The surface this nanobody covers on its target, a bacterial DUF433 domain-containing protein, is part helix and part loop. The helices present several aspartates and a histidine, while the neighboring loops offer a mixture of hydrophobic and polar side chains.

The target sequence is: MERKKSMGIHELVTIDPEILSGQPVFSGTRVPIDSLFDHLEAGVSLDDYLDDFPSVTRNQAVALLEAANRLLSSKHIERLYEAVTG

The starting nanobody is: QVQLQESGGGLVQAGDSLRLSCTTSGSSLSDFAMGWFRQAPGEEREFGASIDFDGNAKYADSVKGRFTISRDNAKNTVYLQMNSLKAEDTAVYYCAAGLYLSIRVVSGVEYWGQGTQVTVSS

Here is the predicted structure of the unmutated complex.
């Protein structure tokens, strides 16, 4: 069987009560996944983010962005956006 | 709720050393990345130093080699040893706690202390 490689959720995100009280982190790290969005939102490049958080791999960061894209890019985006902002 | 209380600020002369302390209450220090930011008059708060859960430290280039951050989890206290102080180090120094701390963004900071003034005269 052949498939295009995408990172499974357990390879990407860990939720463990003993790590940052269960905050979602990049697997294998103690770096919260929201730190990536915070940096990109502030105009920090992905390269600079990865230099500052070297335990996070580029594959993990890109995979998280792709997962967010797939979850949000749907015909339900208006309802989803209102639900989290409103 | 977490509260951060700084101490150890004061007036010193260039070349002197000073040690800041930050004591946490309301939660264990081991739950946070801890750090020190500083703010000179009319400027934005800027990253000074941070120490992670494993004791690994990061420093702004302007203080690297002169400042040392350390933590004592048993005392819920973080220290900033400031050596070879310069007039440019004059600022209010803020203790910070968060799930991550970054030299580029402050959005990872969840709690700030009230600040302690450090003044370095020539």
């Amino acid at each position: 069987m052949e498939r295009k490689k995408s990172m499974g959720i357990h390879e990407l995100v860990t939720i463990d009560p003993e790590i940052l009280s269960g905050q979602p982190v990049f697997s294998g790290t103690r770096v919260p996944i929201d730190s990536l969005f915070d940096h990109l939102e502030a105009g920090v490049s992905l390269d600079d983010y990865l230099d500052d958080f070297p335990s996070v791999t580029r594959n993990q960061a890109v995979a998280l962005l792709e997962a967010a894209n797939r979850l949000l890019s749907s015909k339900h985006i208006e309802r989803l956006y209102e639900a989290v902002t409103g | 709720q977490v509260q951060l209380q700084e101490s150890g600020g004061g007036l010193v002369q260039a070349g002197d050393s000073l040690r800041l302390s930050c004591t946490t209450s309301g939660s264990s220090l081991s739950d946070f990345a801890m750090g020190w930011f500083r703010q000179a008059p009319g400027e934005e708060r800027e990253f000074g130093a941070s120490i992670d859960f494993d004791g690994n430290a990061k420093y702004a280039d302007s203080v690297k080699g002169r400042f040392t951050i350390s933590r004592d989890n048993a005392k819920n206290t973080v220290y900033l040893q400031m050596n070879s102080l310069k007039a440019e180090d004059t600022a209010v120094y803020y203790c910070a706690a968060g799930l991550y701390l970054s030299i580029r963004v402050v959005s990872g900071v969840e709690y700030w202390g009230q600040g302690t003034q450090v003044t370095v005269s020539s």

All structures here are computer models, and the effects on binding are predicted from those modelled interfaces rather than measured. Residues are numbered sequentially along each chain, not by an antibody scheme. Every mutation is in the nanobody, and each variant is compared with the working design, the best one up to that point.

We begin with Arg104 to His, in CDR3. The arginine lies against the target's Val44 and forms salt bridges with its Asp48 and Asp52. In our computational screen, this mutation is predicted to strengthen binding, and it enters the working design. Histidine gives up both salt bridges but stays against Val44 and Asp52 and adds the target's His39. A compact ring may fit here better than a long, flexible cation, even with acidic neighbors.

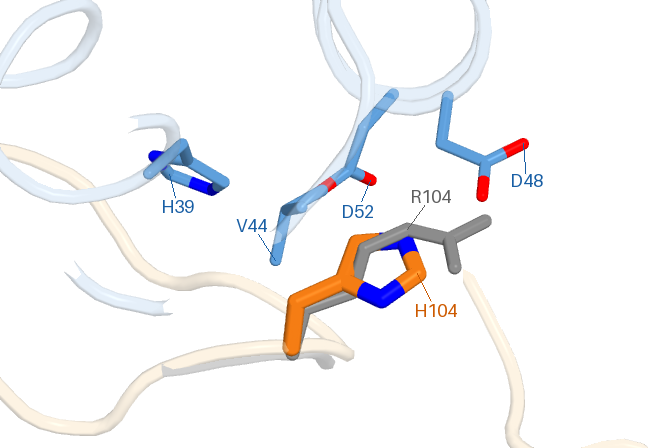
Arg104 to His beside target His39, Val44, Asp48 and Asp52, with the old side chain gray, the new one orange and target residues blue. Only one of the repeated predictions is pictured each time, with dashes for its possible hydrogen bonds; a bond that most other predictions lack is treated as absent in the text.

The next variant combines Ser30 to Arg, Ser102 to Val and Ser107 to Lys. Ser30, in CDR1, only grazes the target's Arg30. In CDR3, Ser102 hydrogen-bonds to target His39 and Asp52, and Ser107 rests on target Asp38. The variant shows much poorer predicted binding and is set aside. No reliable bound arrangement emerges, so there are no new contacts to read. Valine cannot make the serine's hydrogen bonds, which is one possible cause, but the three mutations cannot be separated.

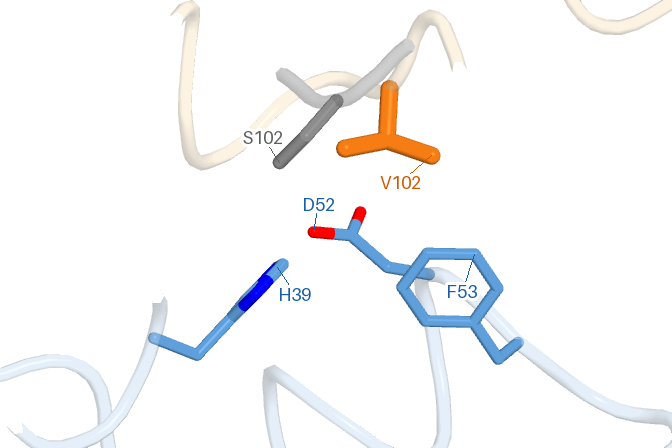
Ser102 to Val, with target His39, Asp52 and Phe53.

Leu99 to Pro changes a CDR3 residue that touches Leu20 and Gln23 in a target loop. For this mutation, predicted binding is much higher, and the proline is kept. It touches the same residues, and the gains appear elsewhere. The nanobody's Asp31 now hydrogen-bonds to the backbone of target Leu20, its Phe32 settles against that leucine, and its Ser102 meets target Phe53. Proline restricts the backbone, so it may hold CDR3 in a shape that lets CDR1 approach the target.

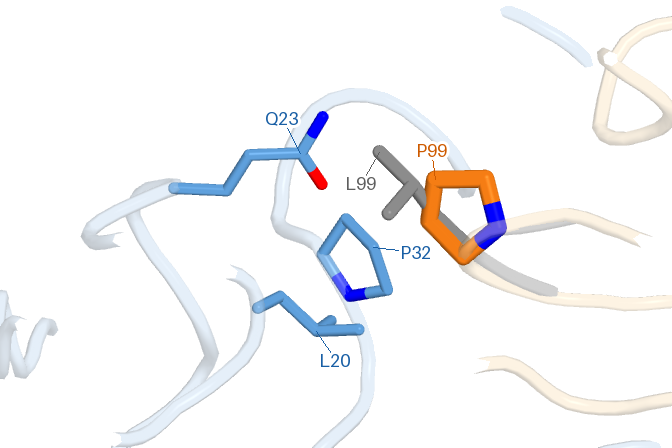
Leu99 to Pro, with target Leu20, Gln23 and Pro32.

Asp54 to Trp, Ile103 to Arg and Val105 to Leu come together. Asp54, in CDR2, makes little contact with the target's Arg30. Ile103 lies against target Asp52 and hydrogen-bonds to it through the backbone, while Val105 touches target His39. The screen predicts stronger binding, and all three join the working design.

Trp54 now spreads over the target's Gly28, Thr29 and Arg30. Arg103 adds salt bridges to target Asp51 and Asp52, and Leu105 reaches target Asp38 and Ala42 as well as His39. The nanobody's Asp31 also engages target Arg30, although its Pro99 and Ser107 loosen their contacts. Broader packing and charge pairing could both help, and this variant alone cannot apportion the credit.

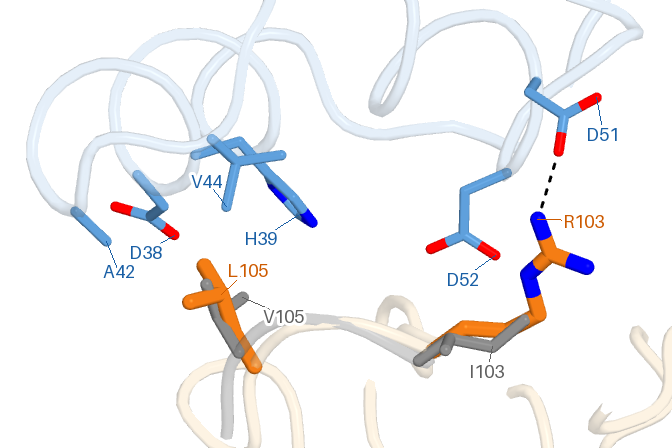
Val105 to Leu and Ile103 to Arg, with target Asp38, His39, Ala42, Val44, Asp51 and Asp52.

Phe53 to Val shrinks a CDR2 side chain that rests on the target's Arg30. This variant shows poorer predicted binding, so the phenylalanine stays. Valine still touches Arg30, but the nanobody's Asp31 loses its packing and backbone hydrogen bond there, and its Trp54 leaves target Gly28. The aromatic ring probably helps organize its neighbors around the arginine.

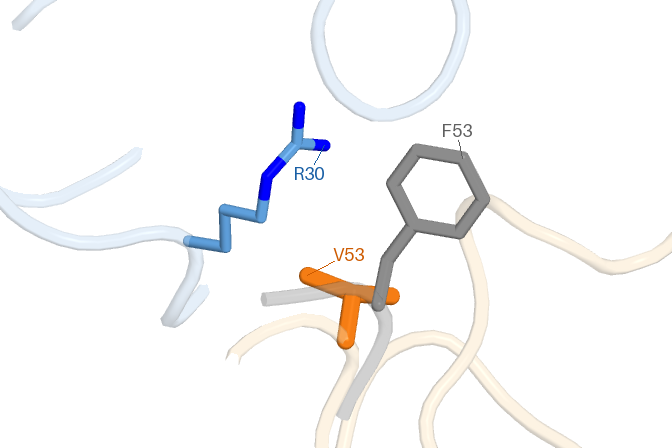
Nanobody Phe53 to Val, with target Arg30.

Arg103 to Leu replaces the residue that forms salt bridges with the target's Asp51 and Asp52. Predicted binding is about steady, and the working design retains arginine. Leucine loses both bridges but preserves the packing and backbone hydrogen bond to Asp52. The bridges therefore seem to add little, perhaps because charges near solvent are already well satisfied by water.

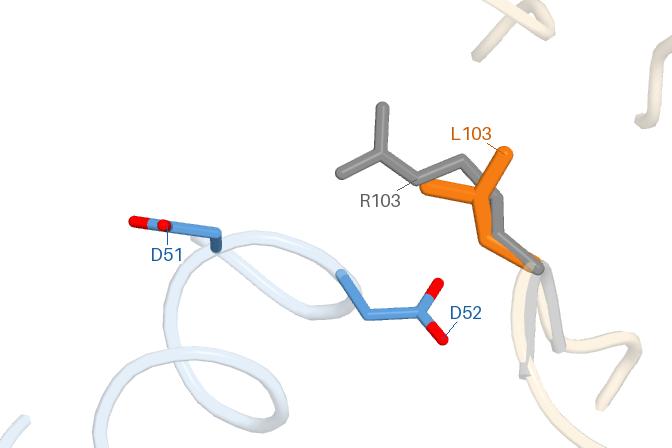
Arg103 to Leu, with target Asp51 and Asp52.

Pro99 to Val alters a residue that now only brushes the target's Leu20, Gln23, Arg30 and Pro32. The screen predicts that this greatly weakens binding, and proline remains. Valine makes firmer contact with target Leu20 and Pro32, yet the nanobody's Asp31 loses its hydrogen bonds to Leu20 and Arg30, and its Phe32 comes off Leu20. With both leucine and valine faring much worse, proline's value seems to lie in loop shape more than in direct contact.

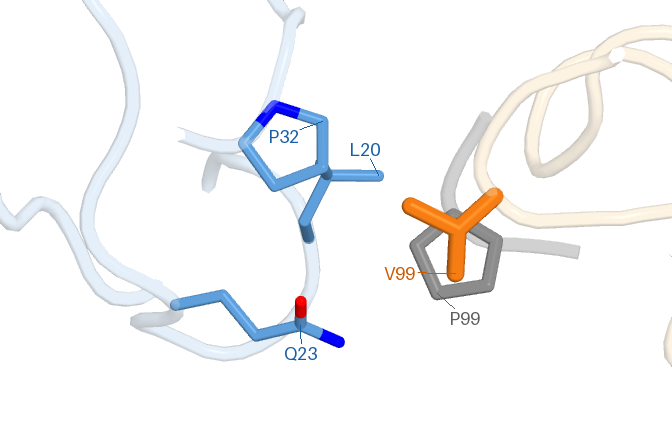
Pro99 to Val, with target Leu20, Gln23 and Pro32.

Another variant brings together Tyr100 to Phe, Leu105 to Tyr and Ser107 to Pro. Tyr100, in CDR3, nestles among the target's Pro32, Ser35, Asp38, His39 and Phe53 and hydrogen-bonds to Asp38. Leu105 covers target Asp38, His39 and Ala42, while Ser107 scarcely reaches Asp38. The variant shows much poorer predicted binding and is dropped.

Phe100 keeps most of the tyrosine's packing but loses Asp38. Tyr105 touches the same residues as leucine, and Pro107 has no consistent partner. The nanobody's Lys58 also loses its salt bridge to target Asp52. The missing hydroxyl at position 100 is a plausible cause, though either other mutation could contribute.

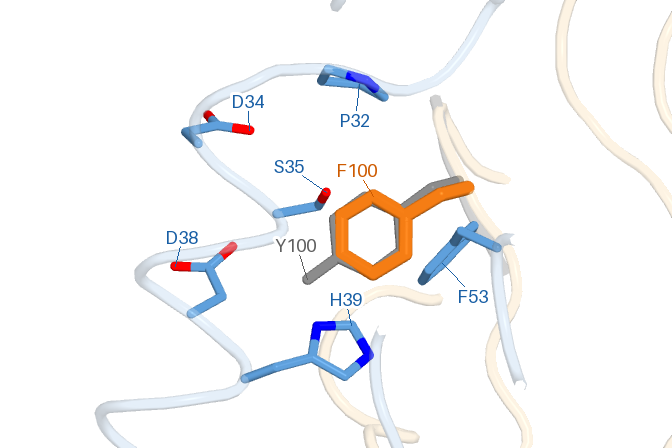
Tyr100 to Phe, with target Pro32, Asp34, Ser35, Asp38, His39 and Phe53.

Trp54 to His puts a smaller ring where tryptophan covers the target's Gly28, Thr29 and Arg30. For this mutation, predicted binding is lower, so tryptophan stays. Histidine reaches only Arg30, and the nanobody's Asp31 loses its packing and backbone hydrogen bond to that residue. This stretch of target loop appears to suit a broad, flat side chain, which suggests that Trp54 contributed to the earlier gain.

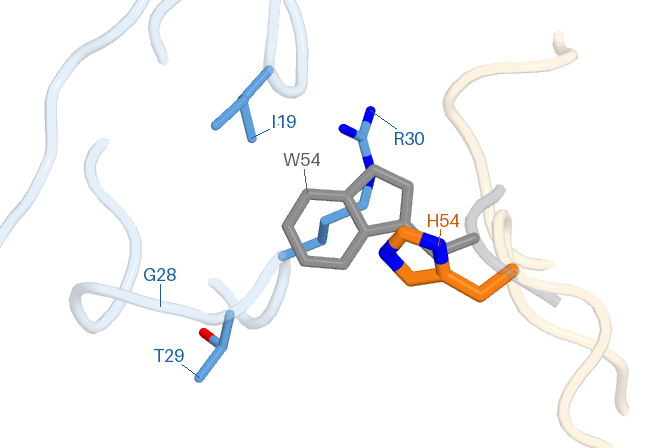
Trp54 to His, with target Ile19, Gly28, Thr29 and Arg30.

Next come Tyr100 to Glu, Arg103 to Tyr and Leu105 to His. These replace the ring beside the target's Pro32 and His39, the salt bridges to its Asp51 and Asp52, and the leucine over its Asp38, His39 and Ala42. The screen predicts much weaker binding, and none is adopted.

The nanobody shifts on the target. Glu100 moves to target Phe53, Pro54 and Ser55, Tyr103 only packs against Asp52, and His105 misses Ala42. The nanobody's Asp31 also lets go of target Leu20. A carboxylate is probably unwelcome in a partly hydrophobic site next to Asp38, but its effect is not isolated here.

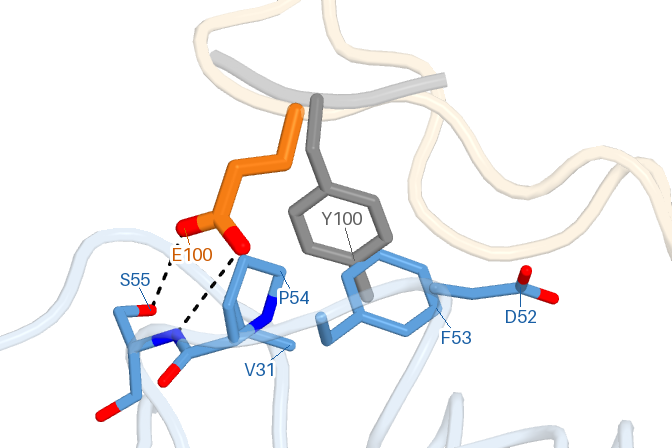
Tyr100 to Glu, with the old binder laid onto the new pose beside target Val31, Asp52, Phe53, Pro54 and Ser55.

Ser102 to Trp is then tried with Arg103 to Tyr and Leu105 to Thr. Ser102 bonds to the target's His39 and Asp52 and touches its Phe53. Arg103 pairs with target Asp51 and Asp52, and Leu105 lies over target Asp38, His39 and Ala42. This variant shows much poorer predicted binding and is discarded. The model finds no convincing placement for the nanobody. Tryptophan may be too bulky for the serine's space, although the other mutations leave the cause uncertain.

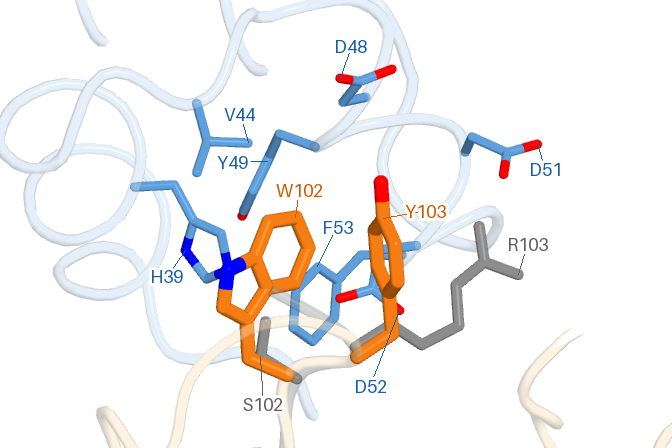
Ser102 to Trp and Arg103 to Tyr, with the variant laid onto the earlier design's pose beside target His39, Asp48, Tyr49, Asp51, Asp52 and Phe53.

Ser107 to Arg lengthens a side chain that is only just in contact with the target's Asp38. Predicted binding is essentially steady, and serine is retained. Arginine forms salt bridges with target Asp38 and Glu41, while the nanobody's Leu105 loses target Ala42. As at position 103, extra charge pairs seem to bring little net benefit.

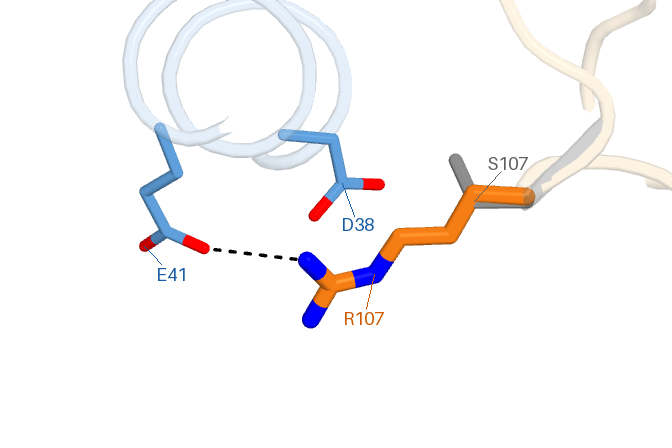
Ser107 to Arg, with target Asp38 and Glu41.

Tyr100 to Val removes the ring that sits among the target's Pro32, Ser35, Asp38, His39 and Phe53. In the screen, this is predicted to weaken binding greatly, so tyrosine stays. Valine touches target Val31, Pro32 and Phe53 but no longer reaches the helix bearing Ser35, Asp38 and His39. Hydrophobicity alone appears insufficient without the length to span the site and bond to Asp38.

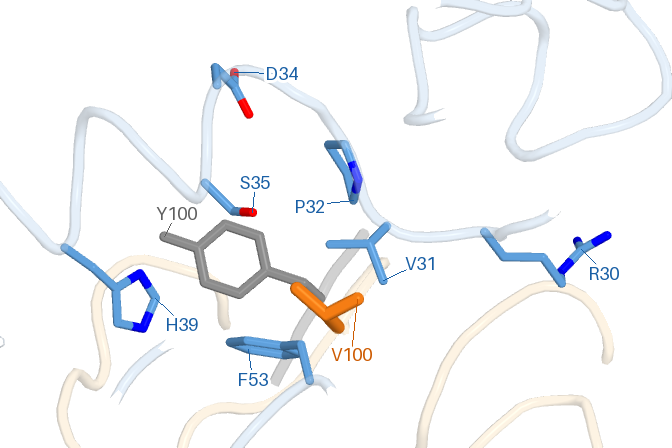
Tyr100 to Val, with target Arg30, Val31, Pro32, Asp34, Ser35, His39 and Phe53.

Leu105 to Tyr now appears alone, at the spot over the target's Asp38, His39 and Ala42. The variant shows poorer predicted binding and is not kept. Tyrosine touches the same residues, but the nanobody's His104 loses target His39 and its hydrogen bond to the backbone of target Asp48. The larger ring may disturb its neighbor. This loss is smaller than when Phe100 and Pro107 accompanied it, suggesting that one or both of those also did harm.

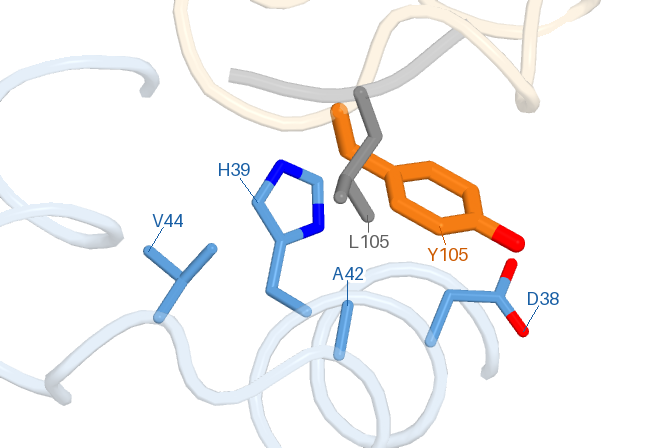
Leu105 to Tyr, with target Asp38, His39, Ala42 and Val44.

Leu105 to Arg places a positive charge on that same patch of target Asp38, His39 and Ala42. For this mutation, predicted binding is much lower, and leucine remains. Arginine forms a salt bridge with Asp38 and lies along target His39, Ala42 and Val44, but the nanobody's His104 again loses His39 and Asp48. The bridge probably cannot repay that disturbance and the cost of drawing a charge onto a partly nonpolar surface.

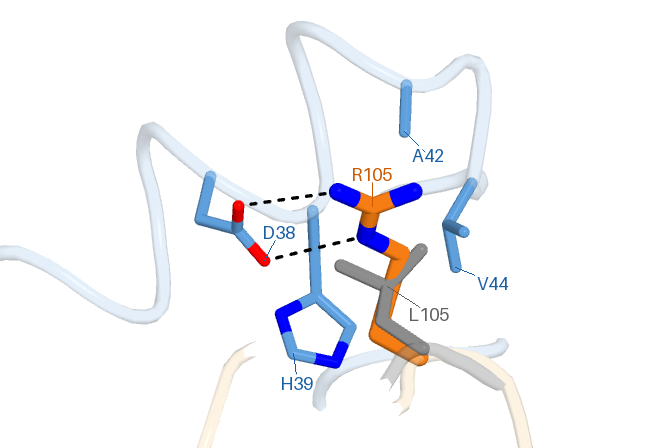
Leu105 to Arg, with target Asp38, His39, Ala42 and Val44.

Ser102 to Tyr replaces the small hydroxyl side chain that bonds to the target's His39 and Asp52 beside its Phe53. The screen predicts far weaker binding, and serine stays. No dependable bound structure is found, as with the variants carrying valine or tryptophan here. This time the mutation is isolated, and the likely reading is that the site needs a side chain both small and able to hydrogen-bond.

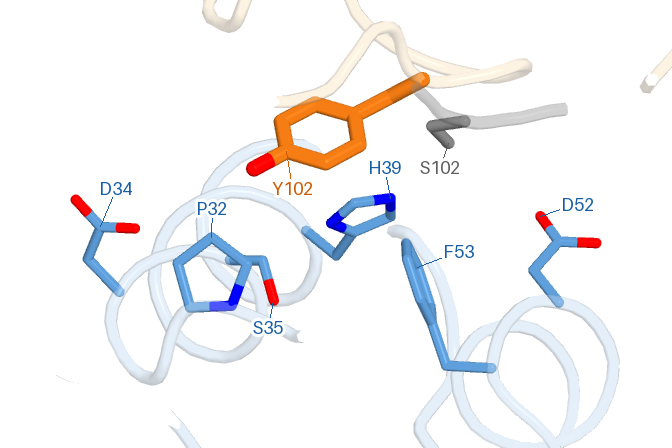
Ser102 to Tyr, with target Pro32, Asp34, Ser35, His39, Asp52 and Phe53.

Tyr100 to His substitutes a shorter, more polar ring for the one that bonds to the target's Asp38 and packs among its Pro32, Ser35, His39 and Phe53. The variant shows much poorer predicted binding and is set aside. The nanobody shifts, bringing His100 to target Phe53, Pro54 and Ser55, much as happened with glutamate. Its Asp31 loses Leu20 and the backbone hydrogen bond to Arg30 on the target. Tyrosine's combination of reach, ring and hydroxyl seems to anchor the whole arrangement.

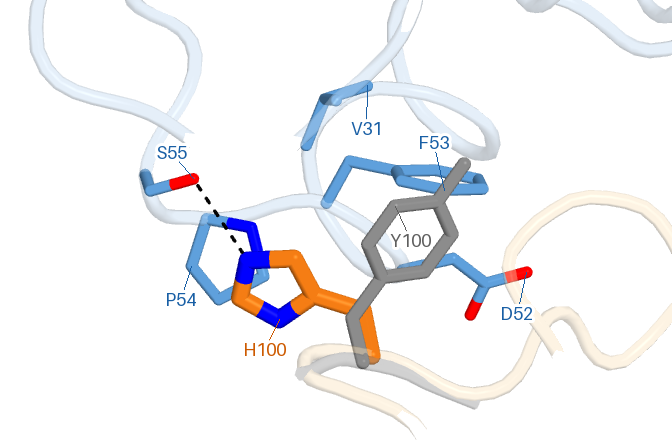
Tyr100 to His, with the old binder laid onto the new pose beside target Val31, Asp52, Phe53, Pro54 and Ser55.

The best design overall carries Asp54 to Trp, Leu99 to Pro, Ile103 to Arg, Arg104 to His and Val105 to Leu. It is predicted to bind much better than the starting nanobody, and its interface is modelled with confidence.

Its sequence is: QVQLQESGGGLVQAGDSLRLSCTTSGSSLSDFAMGWFRQAPGEEREFGASIDFWGNAKYADSVKGRFTISRDNAKNTVYLQMNSLKAEDTAVYYCAAGPYLSRHLVSGVEYWGQGTQVTVSS

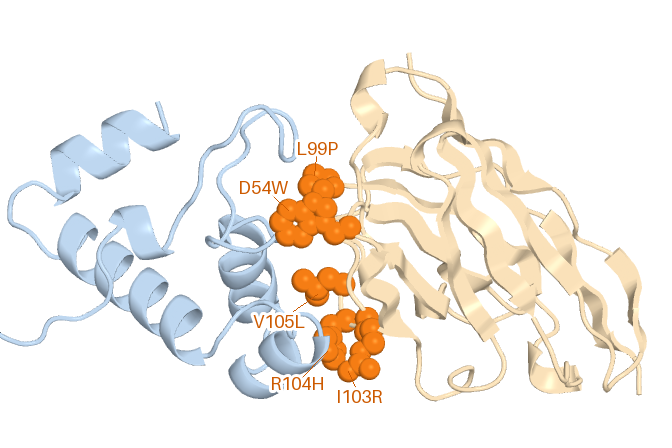
The whole final complex, with the target pale blue, the nanobody pale orange and the side chains that differ from the start as orange spheres.

For this target, the predictions favor a CDR3 anchored around the target's His39. They call for tyrosine at nanobody position 100, reaching from target Pro32 and Phe53 to Asp38, and a small serine at 102, bonding to target His39 and Asp52. Histidine at 104 and a medium-sized aliphatic leucine at 105 cover the adjoining surface. Proline at 99 appears to help the nanobody's Asp31 and Phe32 meet target Leu20, while large aromatics at 53 and 54 suit the loop around target Arg30.

The predictions argue against replacing Tyr100 or Pro99, enlarging Ser102, shrinking the CDR2 aromatics, or putting tyrosine or arginine at 105. Positions 103 and 107 look more tolerant. Although this surface is acidic, added salt bridges bring no clear predicted gain by themselves, and the models favor close fit, well-placed hydrogen bonds and a loop held in shape.